The surface this antibody Fv covered had a largely hydrophobic helical patch, a stretch of strands bearing charged side chains, and the loops beside them. It belonged to our target, an SCP2 sterol-binding domain-containing protein from Oceanospirillaceae.

The target sequence: MSQDISVQRIFAKLAERFNAENASGLEAVFQFALEDADSFYIDVREQQFSANWGEHKDPDITLLLSEATLAEVVSGELDGMSAFLKGQLRAEGNLMLATRLGKLFR

The starting antibody: VH: EVQLVESGGGLVQPGGSLRLSCAASGYTFRFLYQNWVRQAPGKGLEWVGWIRFRSGAATYAADFKRRFTFSLDTSKSTAYLQMNSLRAEDTAVYYCAKFPFLTPRDGEDDYVWGQGTLVTVSS VL: DIQMTQSPSSLSASVGDRVTITCSASQDIGFFLNWYQQKPGKAPKVLIYFADILESGVPSRFSGSGSGTDFTLTISSLQPEDFATYYCQQVAVPPYTFGQGTKVEIK

Predicted starting complex, target first:
Amino acid sequence: MSQDISVQRIFAKLAERFNAENASGLEAVFQFALEDADSFYIDVREQQFSANWGEHKDPDITLLLSEATLAEVVSGELDGMSAFLKGQLRAEGNLMLATRLGKLFR
Amino acid sequence: EVQLVESGGGLVQPGGSLRLSCAASGYTFRFLYQNWVRQAPGKGLEWVGWIRFRSGAATYAADFKRRFTFSLDTSKSTAYLQMNSLRAEDTAVYYCAKFPFLTPRDGEDDYVWGQGTLVTVSS
Amino acid sequence: DIQMTQSPSSLSASVGDRVTITCSASQDIGFFLNWYQQKPGKAPKVLIYFADILESGVPSRFSGSGSGTDFTLTISSLQPEDFATYYCQQVAVPPYTFGQGTKVEIK
Repeated sequence: MSQDISVQRIFAKLAERFNAENASGLEAVFQFALEDADSFYIDVREQQFSANWGEHKDPDITLLLSEATLAEVVSGELDGMSAFLKGQLRAEGNLMLATRLGKLFR
Repeated sequence: EVQLVESGGGLVQPGGSLRLSCAASGYTFRFLYQNWVRQAPGKGLEWVGWIRFRSGAATYAADFKRRFTFSLDTSKSTAYLQMNSLRAEDTAVYYCAKFPFLTPRDGEDDYVWGQGTLVTVSS
Repeated sequence: DIQMTQSPSSLSASVGDRVTITCSASQDIGFFLNWYQQKPGKAPKVLIYFADILESGVPSRFSGSGSGTDFTLTISSLQPEDFATYYCQQVAVPPYTFGQGTKVEIK
């Protein structure tokens, strides 16, 4: 039972809320290193995305956060930049990508 | 306290090779990048690239990726810069540096630079 | 690559003067900009990170401002030990490019 039901719900929410129009011109791999659940990554390109369990070999950005913080950012309840400044979200890599996350998922 | 010490600089002929070392002490290894920055005499700072201690994955500024290779020995807390096919314009002081994760956290907020090691490429 | 342009390239000022150095990015970098001080023969020392956060132990006469593409380093009352070269660096997107530097000389 290594898969977290809450993360599976996040995958379903991502699929439901993905906004292809807001992904125009974006090609990036977002690695999510969750503090309290299994890690996963999403690959956004050609205005589509895939969600994949595990760690990508060369992500454009790695995000360290809790499940709860991820849910708030994806829902738009918490701005990604605000989460970053408050220490709820830590990041390495292309840090400009952290601010795009909420817009990609309405 | 985090400290970085570069070594391996010296005089080398054009076309030659040199390996620089960056020994680290006092590090936590979580999410650690080892950056390399150089400065030609009388010139500004230039980012060469970085290597992630966690994965060994490396990113290079475009001008360096064919001739320069980063590597790690995590058991010695040491990063290496292998420089090949050296040119006169590679003459510089080479620094290794730690840039923290961009959120203030205990022990991870300090910016650390080594003292630098001089590489001179001359006939 | 994001180009960072500092202005001026050099300046002369007297002890007690307010000194202002600017840095412009070729594209939006948010607040992901650092300022460094470098004295001759020494490694750079960070003064300010994230545009406006003062590094521990740095005198309060140093301050930073800006976001997006335009950033400013200010020394409110120049001191003799502030004679140095100052660099900005964007840390938003690799390669983490530097400005060309600003040399501050005391009259």

Every structure and binding effect here came from computer prediction, not from experiment. Numbering runs sequentially along each chain.

At the start, heavy-chain Y33 and F101 rested on the target's E92. Light-chain F32 lay against target F84, L95 and M96, while light-chain A92 and Y96 hydrogen-bonded to the target's backbone. Each candidate was made from the best design so far, the incumbent.

## Candidate 1

We began with T to D at heavy-chain position 103 and F to H at light-chain position 32. Affinity was estimated to be lower than the incumbent's, so the starting design stayed. No reliable pose emerged, but histidine may have suited the hydrophobic patch less well than phenylalanine, or aspartate's charge may have been unwelcome near target F84.

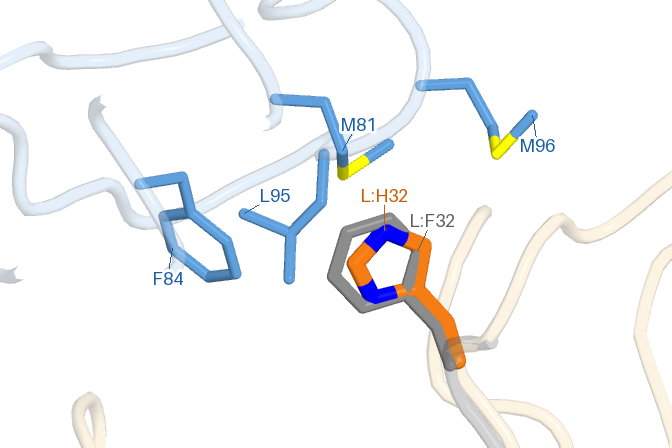
Light-chain F to H at position 32, overlaid on the earlier pose, with the old side chain gray, the new orange, and target M81, F84, L95 and M96 blue. Here and below, any dashes link polar atoms that lie close in one sampled model; the text counts only contacts that most of the models share.

## Candidate 2

Next came L to R at heavy-chain position 102. In predicted binding this was an improvement, and it became the incumbent. Leucine had touched target F84, whereas arginine found no steady partner. Neighbouring heavy-chain T103 now leaned on target R90, so the benefit may have been indirect.

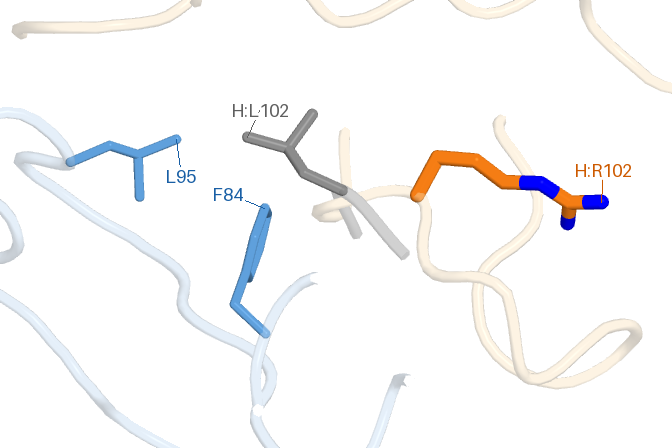
Heavy-chain L to R at position 102, with target F84 and L95.

## Candidate 3

This candidate paired T to W at heavy-chain position 103 with F to L at light-chain position 32. Its modelled binding trailed the incumbent's. Tryptophan reached target F84 and L85 but gave up threonine's hydrogen bond to R90. The smaller leucine kept target L95 and lost M96. Either loss could have mattered.

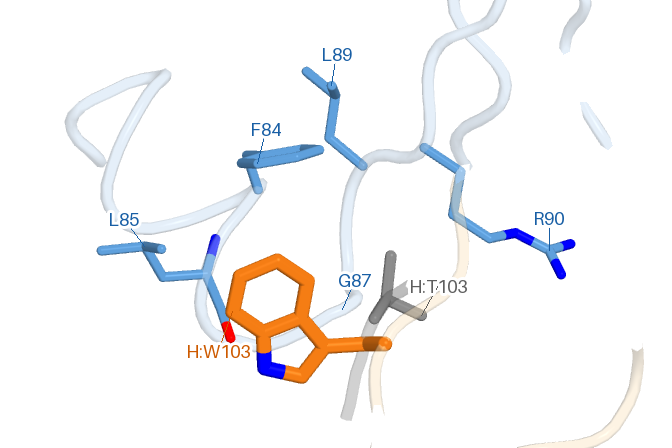
Heavy-chain T to W at position 103, with target F84, L85, G87 and R90.

## Candidate 4

With F to Y at heavy-chain position 101 and A to I at light-chain position 92, the computed interaction was greatly weakened. Phenylalanine had rested on target L95, and alanine had bonded to that residue backbone to backbone. An added hydroxyl or a bulkier, branched side chain might have crowded this spot, though the new pose was too uncertain to tell.

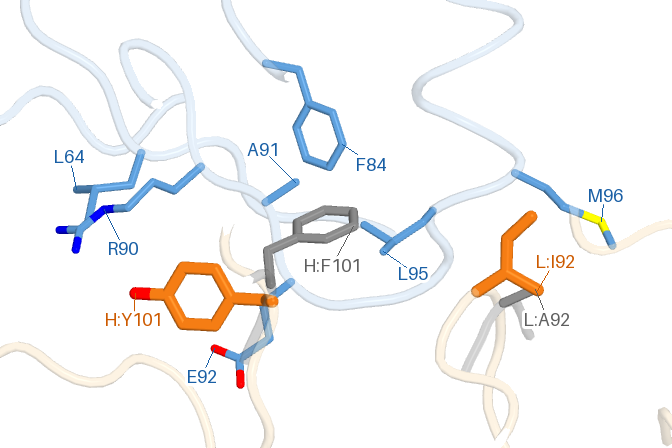
Heavy-chain F to Y at position 101 and light-chain A to I at position 92, with target E92, L95 and M96.

## Candidate 5

Here heavy-chain Y to F at position 33 and F to K at position 101 joined light-chain F to M at position 50. The direction of predicted binding was steeply downward. The original rings had covered target E92, L95 and F84, respectively, and their replacements could not be placed confidently. Burying lysine's charge was one plausible cost.

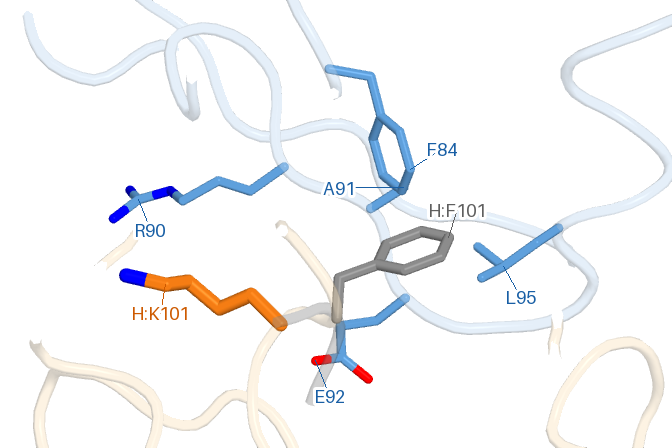
Heavy-chain F to K at position 101, with target R90, E92 and L95.

## Candidate 6

The mutations were heavy-chain R to Y at position 54 and P to G at position 104, plus light-chain F to L at position 32. Expected binding strength shrank. Tyrosine gained a hydrogen bond to target E55, but glycine surrendered proline's contacts with target L85 and K86, and leucine again missed M96. Lost packing, or a floppier loop, may have outweighed the new bond.

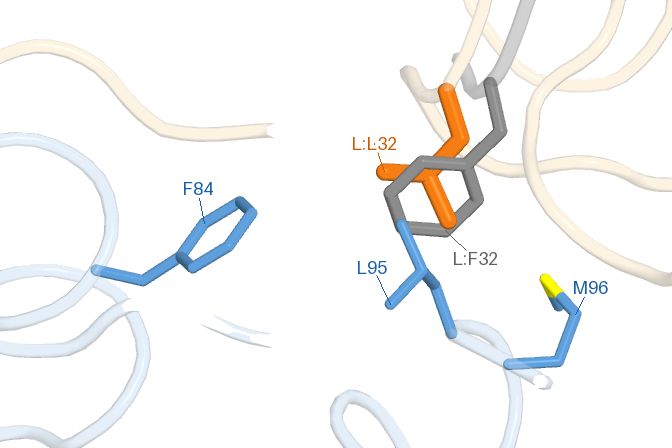
Light-chain F to L at position 32, with target F84, L95 and M96.

## Candidate 7

Heavy-chain Y to R at position 33 came with light-chain F to L at position 32 and Y to F at position 96. Estimated affinity was close to that of the incumbent, which stayed. Arginine made a salt bridge with target E92 and a hydrogen bond to P59's backbone. Meanwhile leucine lost target M96, and phenylalanine, lacking a hydroxyl, lost the bond to G93. Gains and losses perhaps cancelled.

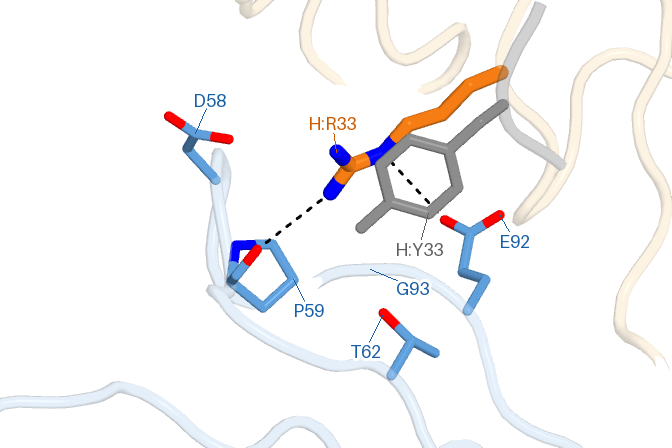
Heavy-chain Y to R at position 33, with target P59 and E92.

## Candidate 8

Then came R to W at heavy-chain position 52 and P to T at light-chain position 94. For modelled binding, this was a step backward. Tryptophan settled against target Q31, A33 and T62, sacrificing arginine's salt bridge with E55, and threonine lost proline's contact with target N94. The new packing apparently did not compensate.

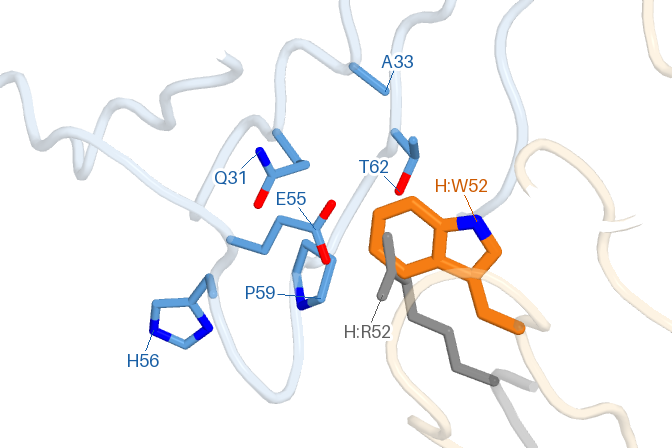
Heavy-chain R to W at position 52, with target Q31, A33, E55 and T62.

## Candidate 9

The heavy chain received R to K at position 54, F to L at position 101 and R to P at position 105. Predicted binding far surpassed the incumbent's, and all three were carried forward.

Lysine formed a salt bridge with target E55, which arginine had only grazed. Position 101 shifted from target L95 to A91 and E92, adding a backbone-to-backbone hydrogen bond with A91. Proline dropped arginine's contact with target G87 but may have stiffened its own loop. A closer fit against the strand seemed plausible, though no single mutation could take the credit.

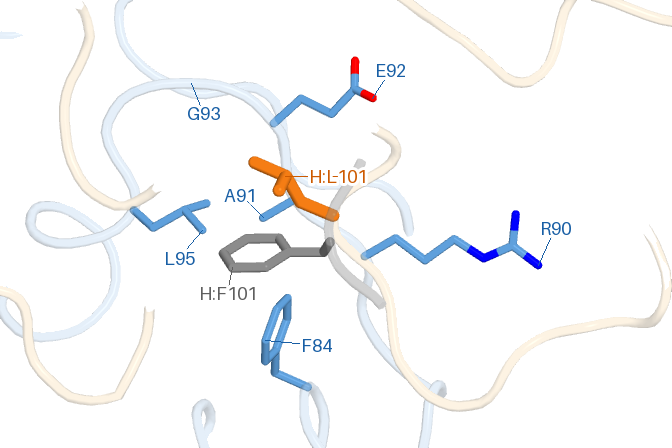
Heavy-chain F to L at position 101, with target A91, E92 and L95.

## Candidate 10

With P to V at heavy-chain position 104 and F to I at light-chain position 31, the computed interaction was strengthened, giving a new incumbent. Valine touched target G87 where proline had touched K86. Isoleucine merely brushed target L85, whereas phenylalanine had covered M81 and F84. These contacts did not explain the gain.

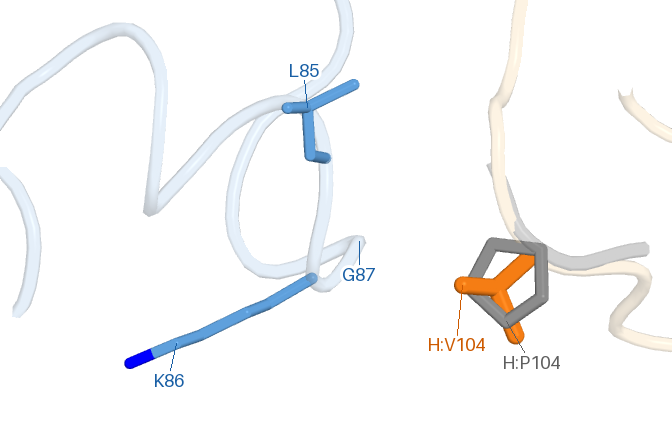
Heavy-chain P to V at position 104, with target L85, K86 and G87.

## Candidate 11

The sole mutation was L to A at heavy-chain position 32. Predicted binding went sharply downward. Leucine had spanned target T62, L64 and E92, while alanine scarcely reached E92. Its lone methyl group probably left a gap over the strands.

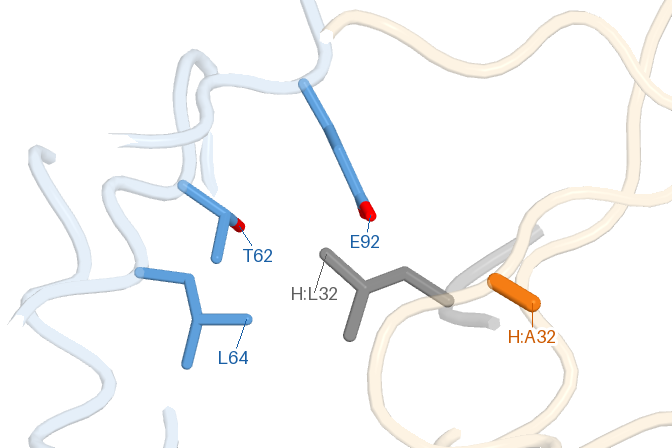
Heavy-chain L to A at position 32, with target T62, L64 and E92.

## Candidate 12

After I to Q at light-chain position 29, expected binding strength persisted, and the incumbent remained. Both side chains only skimmed target M96, which may be why added polarity made little difference.

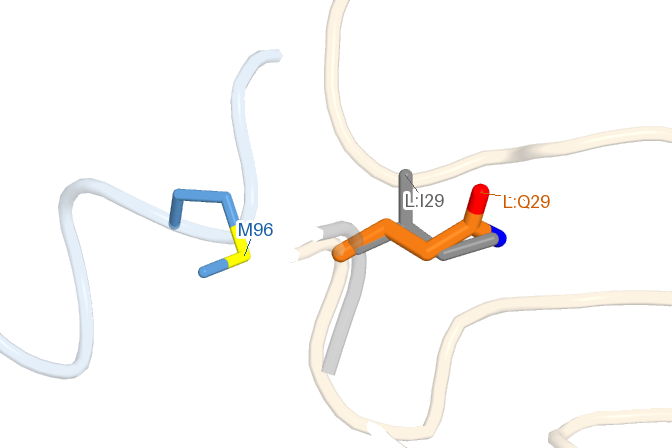
Light-chain I to Q at position 29, with target M96.

## Candidate 13

The light chain took G to N at position 30 and Y to R at position 96. Affinity was estimated to be higher than the incumbent's, and both were kept. Asparagine lay against target M96, which glycine had hardly reached. Arginine retained the hydrogen bond to target G93's backbone and added a salt bridge with E92. Together these apparently outweighed lost heavy-chain contacts with target L85 and G87.

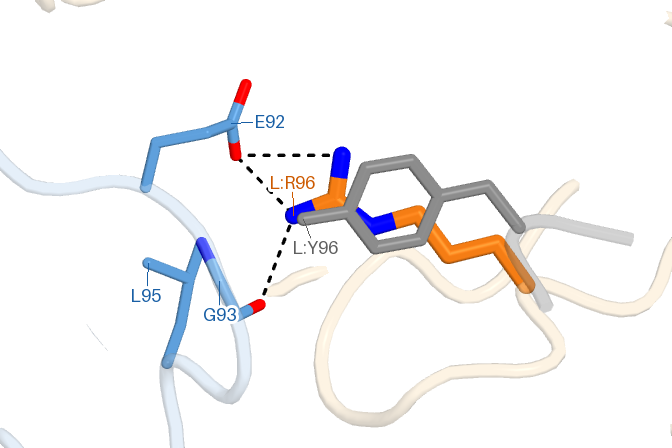
Light-chain Y to R at position 96, with target E92, G93 and L95.

## Candidate 14

R to K at heavy-chain position 52 was a setback for modelled binding. Both residues touched target P59, but lysine traded arginine's hydrogen bond with T62 for a salt bridge with D58. Positive charge alone seemed insufficient here.

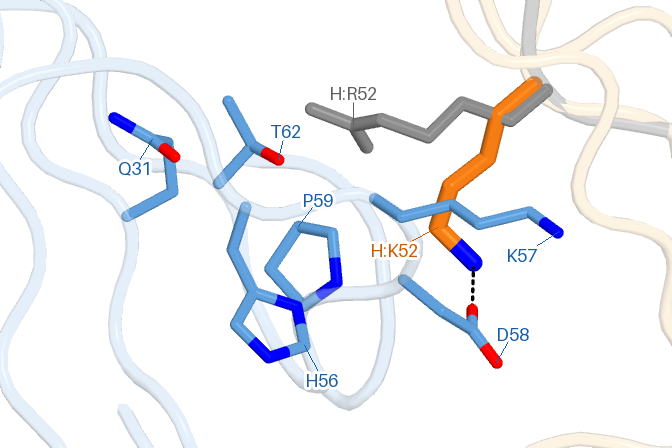
Heavy-chain R to K at position 52, with target D58, P59 and T62.

## Candidate 15

With R to Y at heavy-chain position 52, predicted binding resembled the incumbent's, so arginine stayed. Tyrosine lay against target K57 and P59 without bonding to T62, and heavy-chain A57 lost its contact with target K57. The T62 bond thus looked replaceable, and a broad, flat group, which lysine lacks, may have mattered more.

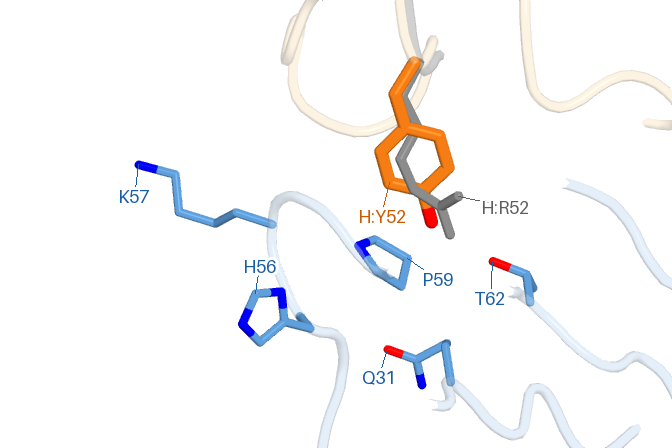
Heavy-chain R to Y at position 52, with target K57, P59 and T62.

## What the target wanted

The best design was candidate 13, with a confidently modelled interface and far better predicted binding than the start. It combined the mutations of candidates 2, 9, 10 and 13.

Its sequence: VH: EVQLVESGGGLVQPGGSLRLSCAASGYTFRFLYQNWVRQAPGKGLEWVGWIRFKSGAATYAADFKRRFTFSLDTSKSTAYLQMNSLRAEDTAVYYCAKFPLRTVPDGEDDYVWGQGTLVTVSS VL: DIQMTQSPSSLSASVGDRVTITCSASQDINIFLNWYQQKPGKAPKVLIYFADILESGVPSRFSGSGSGTDFTLTISSLQPEDFATYYCQQVAVPPRTFGQGTKVEIK

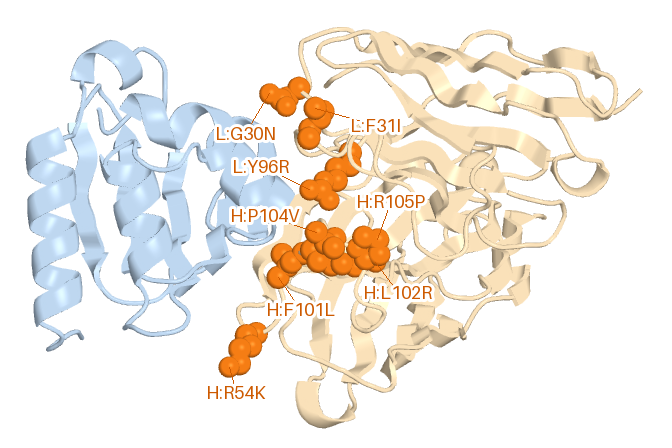
The final complex, with the target pale blue, the antibody pale orange, and side chains changed from the start as orange spheres.

Over the target's strands, the predictions favored leucines at heavy-chain positions 32 and 101, with only the former tested alone. They also favored a design with arginine at light-chain position 96, engaging target E92 and G93, and asparagine at light-chain position 30, against target M96. On the helical patch, the best design retained aromatic light-chain F32 and F50, with small light-chain A92 bonding to target L95's backbone. Heavy-chain position 52 accepted arginine or tyrosine, and heavy-chain position 102 favored arginine over leucine.

The predictions argued most directly against alanine at heavy-chain position 32 and lysine at heavy-chain position 52. Tyrosine or lysine at heavy-chain position 101, replacements for heavy-chain T103, added bulk at light-chain position 92 and smaller residues at light-chain position 32 also looked risky, although each was tried only alongside other mutations.